A minibinder against a DUF1214 domain-containing protein from Vibrio

The surface covered by this binder ran from a helix near the target's N-terminus, across the face of several strands, to the loops around them. It offered aliphatic side chains and tyrosines, with acidic residues in the loops. The target was a DUF1214 domain-containing protein from Vibrio, possibly a single domain of it, and the binder was a helical minibinder of 91 residues. All complexes were modelled, and all binding outcomes were predicted from them rather than measured.

Target sequence: MSAIAKLIYDSEPQIEATSDVKQISNNQSLTYRITKAEAESDLWSIVIIDGQSDEIADGGQQLITNIDNMNFHRELDGSLLIKISKYRPGDVSATNWLQAPEGSFYLVKYVYL

Starting binder: QIEYYFRFFRRILRAFLKLLRKEKTEAVEEFAKFYEEKDPREFNLREVKEVLKIVEKFAKVVKKNKELKVAYEALKKILKKLIKKLKEEED

Backbone model:
Amino acid sequence: MSAIAKLIYDSEPQIEATSDVKQISNNQSLTYRITKAEAESDLWSIVIIDGQSDEIADGGQQLITNIDNMNFHRELDGSLLIKISKYRPGDVSATNWLQAPEGSFYLVKYVYL
Amino acid sequence: QIEYYFRFFRRILRAFLKLLRKEKTEAVEEFAKFYEEKDPREFNLREVKEVLKIVEKFAKVVKKNKELKVAYEALKKILKKLIKKLKEEED
Repeated sequence: MSAIAKLIYDSEPQIEATSDVKQISNNQSLTYRITKAEAESDLWSIVIIDGQSDEIADGGQQLITNIDNMNFHRELDGSLLIKISKYRPGDVSATNWLQAPEGSFYLVKYVYL
Repeated sequence: QIEYYFRFFRRILRAFLKLLRKEKTEAVEEFAKFYEEKDPREFNLREVKEVLKIVEKFAKVVKKNKELKVAYEALKKILKKLIKKLKEEED
């Protein structure tokens, strides 16, 4: 078995959390909170899924990973607030933003073991 | 730190390859040369760019599986970050 084949046996991403289905208007936003401990854990991705198609939502910002952990805006308690809105925020929330699609959506958090 | 990015690269790449193998069994062999003779800690700039080119070949295949698409997008993101960081270290 090649070295690459050995490495891929135990590495399937796992769903850690899935949100309820949501829908927002053009001027609304939602916030998804990640605690300090969760934000600083091992590798994760959070993706926004179109609630109708069950596929990754279309848009300019569909995925956040803790690859950018040093660039996230953090709350005083160290938590990370991910803002979900149809338009890019004009403030520091833009560093922690997922673009909501026109219809319904939900979020999935994957962890990579 | 560059080691931090390489740790994430390796984990995302493994997840991507496991899922890619399910959709296209022989595709993982295009990545074999990046593991067999290399210290697992680091890739150089040329190698990271080459991995990105190979990953992008599978843009259509990844549409067939949501988890594969997620891993693909994360992998492209980390490879682009690595390229930027490795170029900065050359300066």

At the start, the binder's first helix laid F8 and I12 against target L43, and reached target D42 with R11 and target E12 with K18 and K22. Its second helix met the target's N-terminal helix through Y35. Its fourth helix crossed the strands, with K66 pairing with target D54 at one end and K77 and K81 with target D68 at the other. This design was the first baseline, meaning the best design so far, on which each variant was built and against which it was judged.

With L17G+Y35L+E67D swapped in, the binder was predicted to bind much like the baseline, which stayed as it was. Binder L17, in the first helix, had rested on target I4 and I8, and binder Y35 on target I4 and L7. Neither replacement kept a steady contact. In the fourth helix, the shorter aspartate at 67 preserved the hydrogen bond to target Y110. The lost packing on the target's helix may therefore have been worth little.

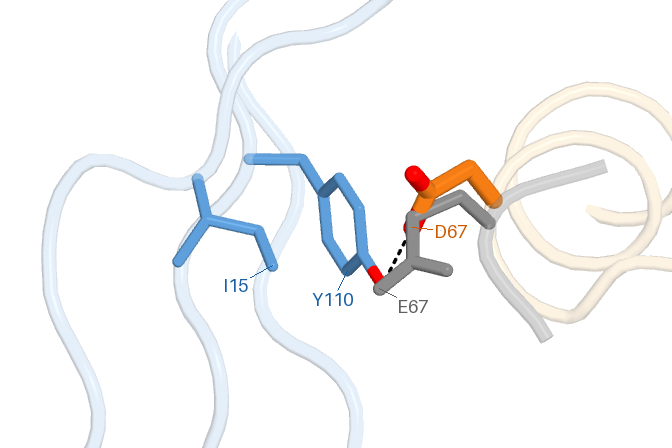
E67D is shown beside target I15 and Y110, with the old side chain gray, the new one orange and target residues blue. Dashes in these pictures mark polar contacts in a single prediction; some don't hold up in repeat predictions, and the text doesn't count them.

Introduced into the binder, F8Q+K22E+P40I gave an improved predicted affinity and became the baseline. Binder F8 had touched target L43 and I67, while glutamine kept only L43, which binder R11 now reached too. K22E turned a salt bridge with target E12 into a meeting of like charges, and loop position 40 had no steady contact either way. These contacts did not explain the gain, and no single change could be credited.

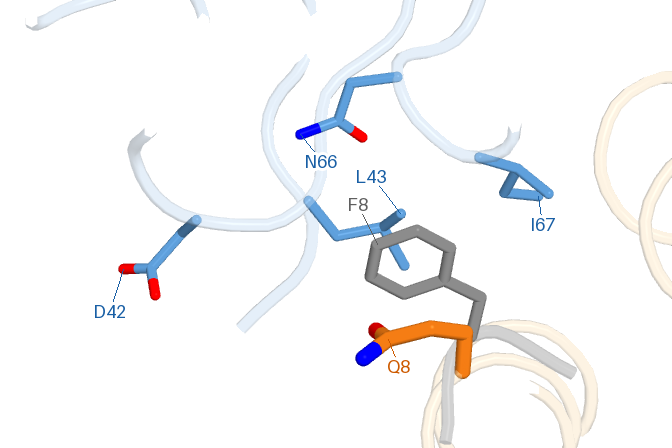
F8Q is shown with target D42, L43, N66 and I67.

When A15G+F31M+A32L was made, computed binding went down, and the variant was dropped. Binder A15, in the first helix, had nestled against target P13 and Y112, whereas glycine only grazed the target loop from S11 to P13. In the second helix, M31 lost the phenylalanine's contact with target I4, and position 32 remained marginal. The salt bridge from binder K18 to target E12 also disappeared. Glycine removes a methyl group and loosens helices, which may have contributed.

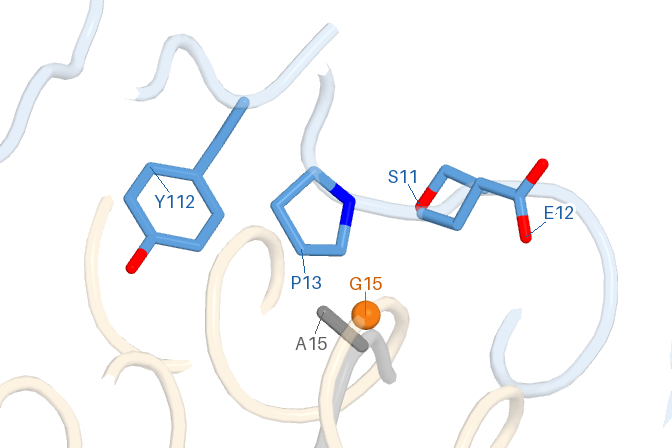
A15G is shown with target S11, E12, P13 and Y112.

Swapping in V70A produced a stronger binder in the prediction, and the change was carried forward. This fourth-helix position faced the target's strands, where valine had contacted V47, L63 and Y110. Alanine kept only Y110. Elsewhere, binder R11 moved from target L43 to L113, and binder K66 lost a hydrogen bond to the backbone of target D54. A smaller side chain perhaps let the helix sit more comfortably on the strands, and alanine also suits a helix better than valine does.

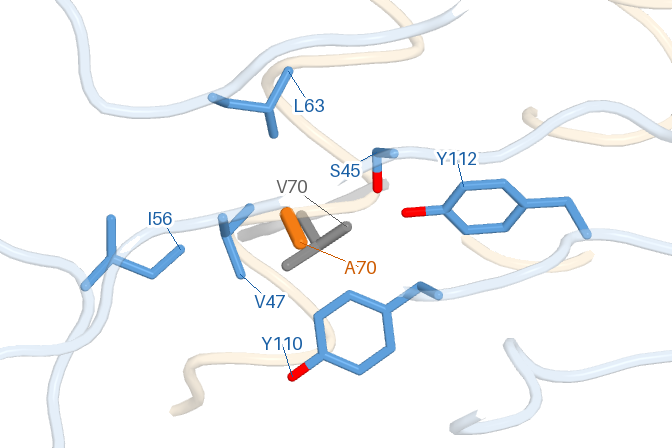
V70A is shown with target V47, L63, Y110 and their neighbours.

Once introduced, Q8N+Y35F+K69S left the predicted affinity severely compromised, and it was discarded. In the baseline, binder Q8 had brushed target L43, binder Y35 had lain on target I4 and L7, and binder K69, in the fourth helix, had leaned on target I56. The changes shortened two side chains and removed a hydroxyl from another. The variant could not be placed reliably on the target, so there were no new contacts to interpret.

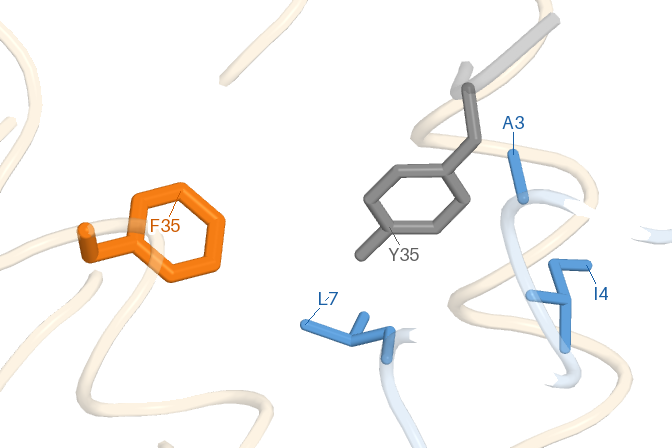
Y35F is shown near target A3, I4 and L7, with the variant laid onto the earlier design's pose.

On making V28A, modelled binding fell, so valine stayed. In the second helix, it had only skimmed target I4, and alanine made no lasting contact. Other packing vanished as well: binder R11 on target L113, binder R14 on target L7, and binder Y35 on target I4. The valine may have helped position the binder's helices, although that was only an inference.

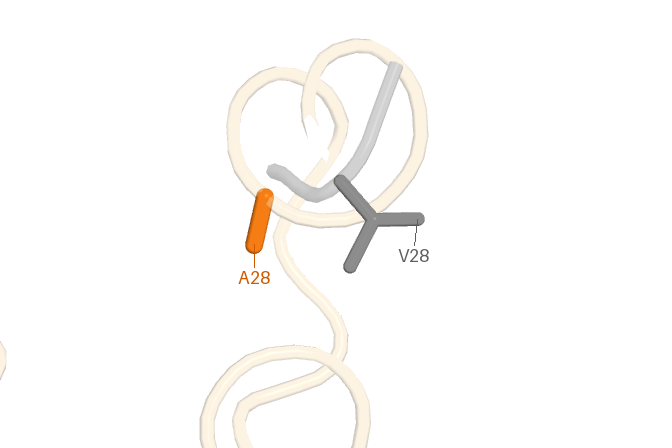
V28A is shown with the old binder laid onto the new pose and no target residue close enough to draw.

With E22T+E29V+K81P swapped in, the binder ended up weaker by prediction, and the baseline held. T22 removed the like-charge pairing with target E12, and V29, in the second helix, gave up a faint touch on target M1. Binder K81 had by now been resting on target I67, a contact proline lost. Binder Y4 and A32 gained packing on target I67 and I4, respectively. Proline disrupts helical hydrogen bonding, making it a plausible but unproven cause.

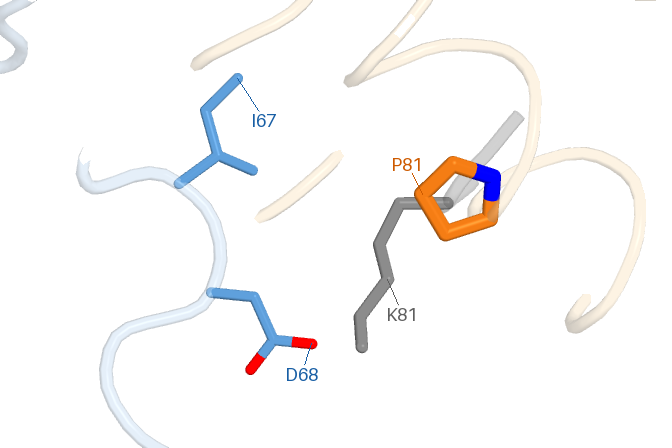
K81P is shown with target I67 and D68.

Introduced alone, I78L conserved the predicted affinity and was not kept. Both isomers packed from the fourth helix onto target I67, and binder Y4 gained a hydrogen bond to the backbone of target N66. This hydrophobic contact seemed indifferent to where the side chain branched.

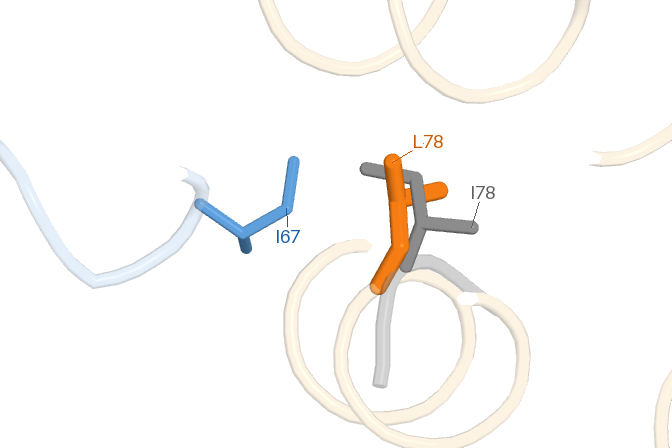
I78L is shown with target I67.

When A74V was made, predicted binding went up sharply, giving a new baseline. Alanine, one turn along the fourth helix from position 70, had scarcely reached target L63 and I67. Valine packed against target L43, L63 and Y112, while binder Y4 and K77 gained contact with target I67, the lysine leaving target L63. The two extra methyl groups probably filled a hydrophobic gap. Thus the predictions preferred valine to alanine here, and the reverse just one turn away.

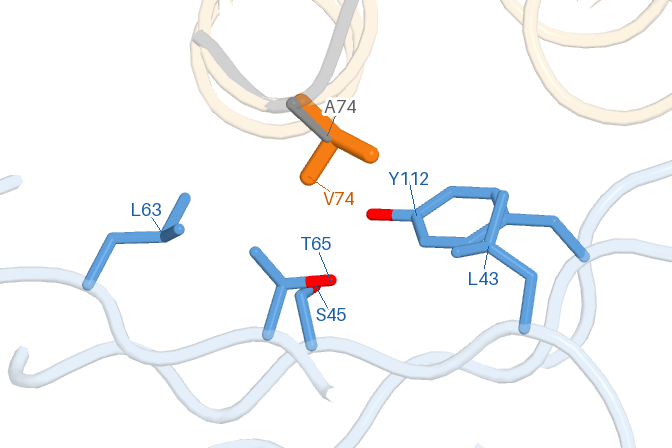
A74V is shown with target L43, S45, L63, T65 and Y112.

Swapping in E90Q left a design expected to bind like the baseline, and it was not adopted. Neither residue, in the binder's C-terminal loop, held a contact with the target, so the charge presumably mattered little. Binder R21 gained packing on target I8, while binder L17 lost target I4.

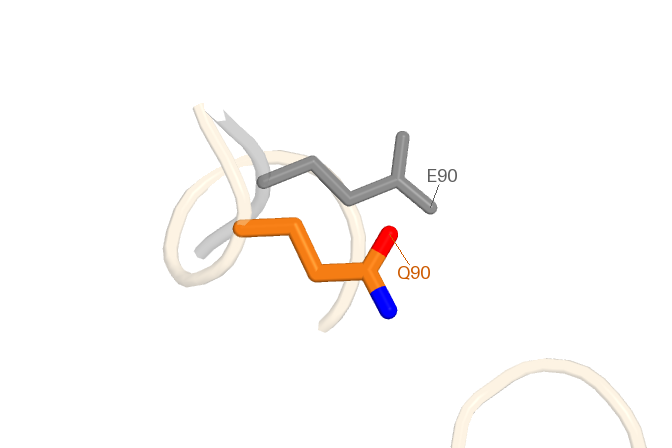
E90Q is shown with no target residue near enough to draw.

Brought into the first helix, L19F gave about the same computed affinity, and leucine remained. It had lain against target P13, whereas phenylalanine found no steady partner. Binder A15 also lost target P13, and binder R21 picked up target I8. Packing on that proline appeared dispensable, or was compensated elsewhere.

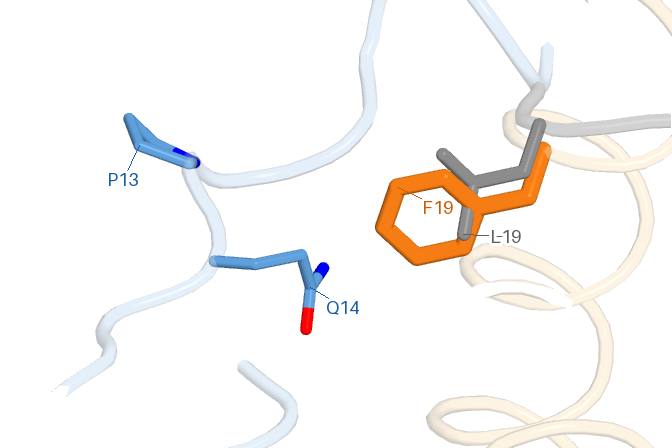
L19F is shown with target P13 and Q14.

When K66L was made, modelled binding went down, and lysine was retained. It had packed on target I49 and D54 and formed a salt bridge with that aspartate. Leucine still touched target I49 and added target E55 and I56, but carried no charge. Beside this acidic loop, extra packing apparently could not replace the ion pair.

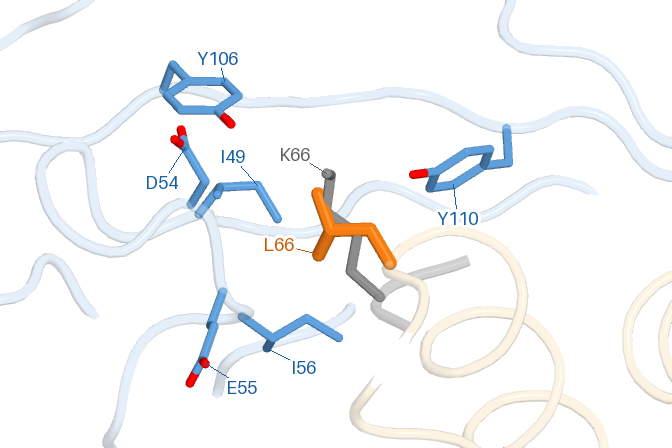
K66L is shown with target I49, D54, E55, I56 and nearby tyrosines.

With R10M swapped in, the binder was predicted to bind about as the baseline did, and the change was left behind. Although it sat in the first helix, neither arginine nor methionine engaged the target steadily, which probably explained the indifference.

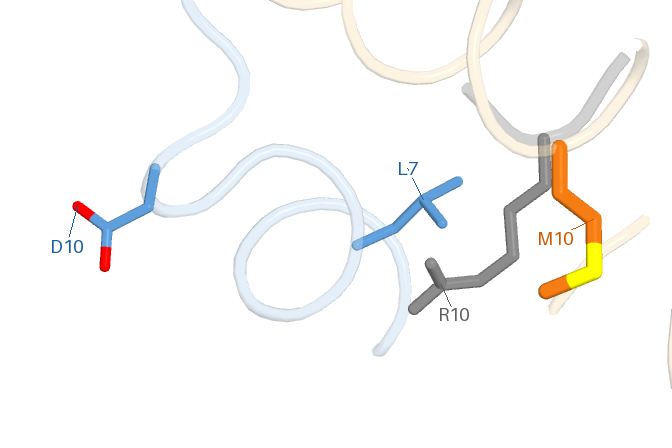
R10M is shown with target L7 and D10.

Introduced into the same helix, I12F badly compromised the predicted affinity and was rejected. Phenylalanine touched target L43 and Y112, just as isoleucine had. However, binder V74 lost target L43 and gained target T65, and packing of binder L17 on target I4 and binder K66 on target D54 disappeared. A new hydrogen bond from binder R11 to the backbone of target Y112 did not make up for it. The ring probably crowded the patch that positions 12 and 74 shared.

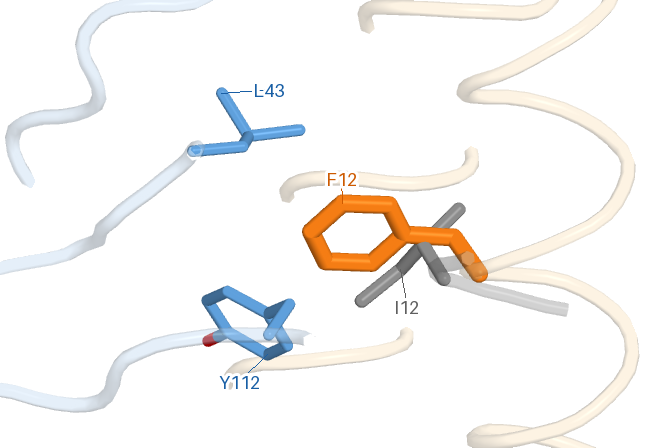
I12F is shown with target L43 and Y112.

When F31M was made alone, computed binding stayed put, as did the baseline. By this stage binder F31 had no steady target contact, and methionine made none. This pointed toward A15G or A32L as the source of the earlier triple change's loss, though the surrounding design had since changed.

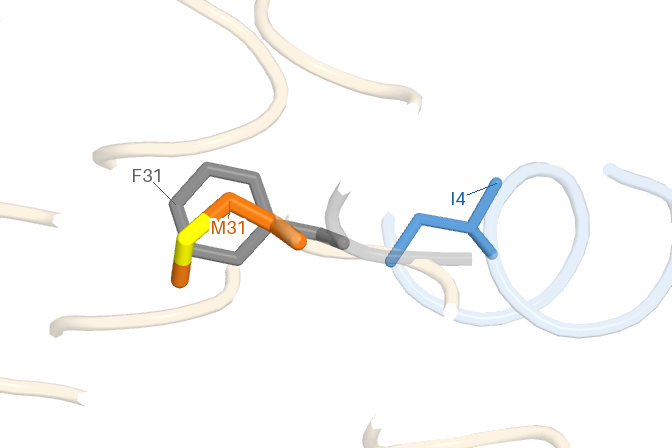
F31M is shown with target I4.

Swapping in A70Y made a far weaker binder in the prediction, and alanine stayed. Tyrosine reached target V47 and I56 as well as Y110. Yet binder K66 lost its packing on target I49 and D54, despite regaining the backbone hydrogen bond, and binder L17 left target I4. The bulky ring may have propped the helix out of position even as it made more contacts of its own.

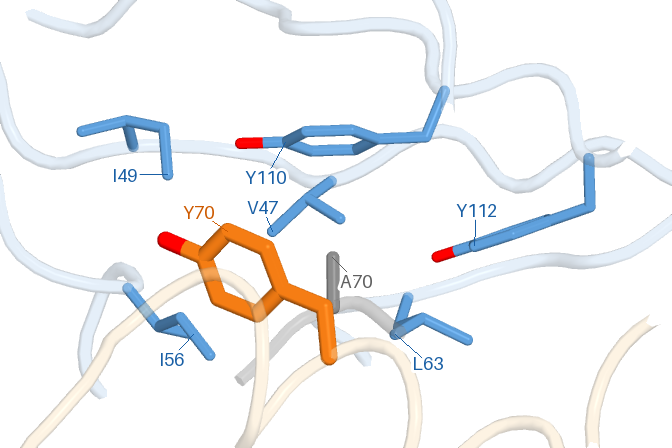
A70Y is shown with target V47, I49, I56, L63, Y110 and Y112.

Introduced at the same position, A70Q gave a greatly reduced predicted affinity and was set aside. Glutamine kept the contact with target Y110 and added a hydrogen bond to target Y112, but binder A15 lost target P13 and binder K66 no longer packed on target D54. Valine, tyrosine and glutamine differ widely in chemistry, and all fared worse than alanine, which suggested that space was the constraint.

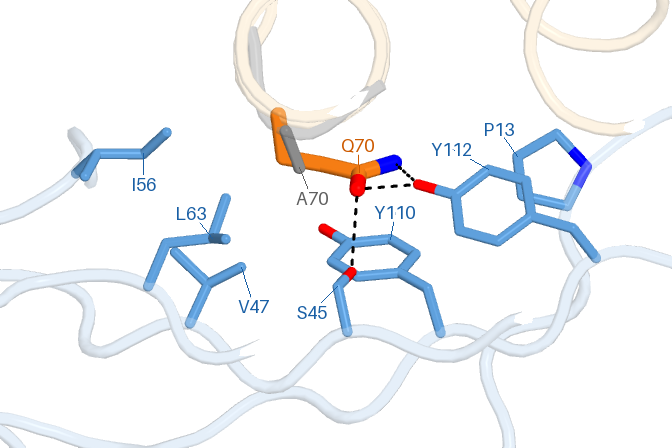
A70Q is shown with target P13, Y110, Y112 and their neighbours.

The best design overall carried F8Q+K22E+P40I+V70A+A74V. It was predicted to bind far better than the start, with a confidently modelled interface.

Final binder: QIEYYFRQFRRILRAFLKLLREEKTEAVEEFAKFYEEKDIREFNLREVKEVLKIVEKFAKVVKKNKELKAAYEVLKKILKKLIKKLKEEED

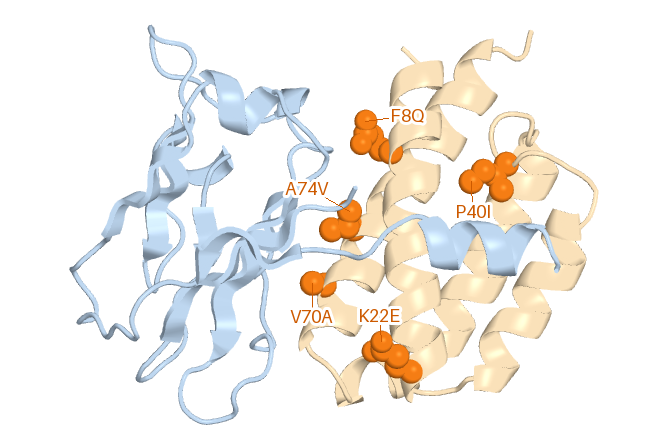
The whole final complex is shown with the target pale blue, the binder pale orange and the side chains that differ from the start as orange spheres.

What the predictions favored against this target was a close match of side-chain size at the centre of the interface. On the binder, that meant a small alanine at 70 against target Y110, a valine at 74 against target L43, L63 and Y112, and an isoleucine at 12 sharing that patch. They also favored lysine at 66 beside target D54. The final model held further salt bridges from binder R11, K18 and K77 to target D42, E12 and D68, respectively, though those binder residues were never varied. Either isoleucine or leucine served at binder position 78, and glutamine at 8 was supported only as part of a combination.

The predictions argued against anything larger than alanine at binder position 70, a phenylalanine ring at 12, trading the charge at 66 for a hydrophobe, and trimming V28. Less certainly, they disfavored glycine at 15 and proline at 81. Binder positions 10, 19, 31 and 90 tolerated the single changes tried, with no predicted gain.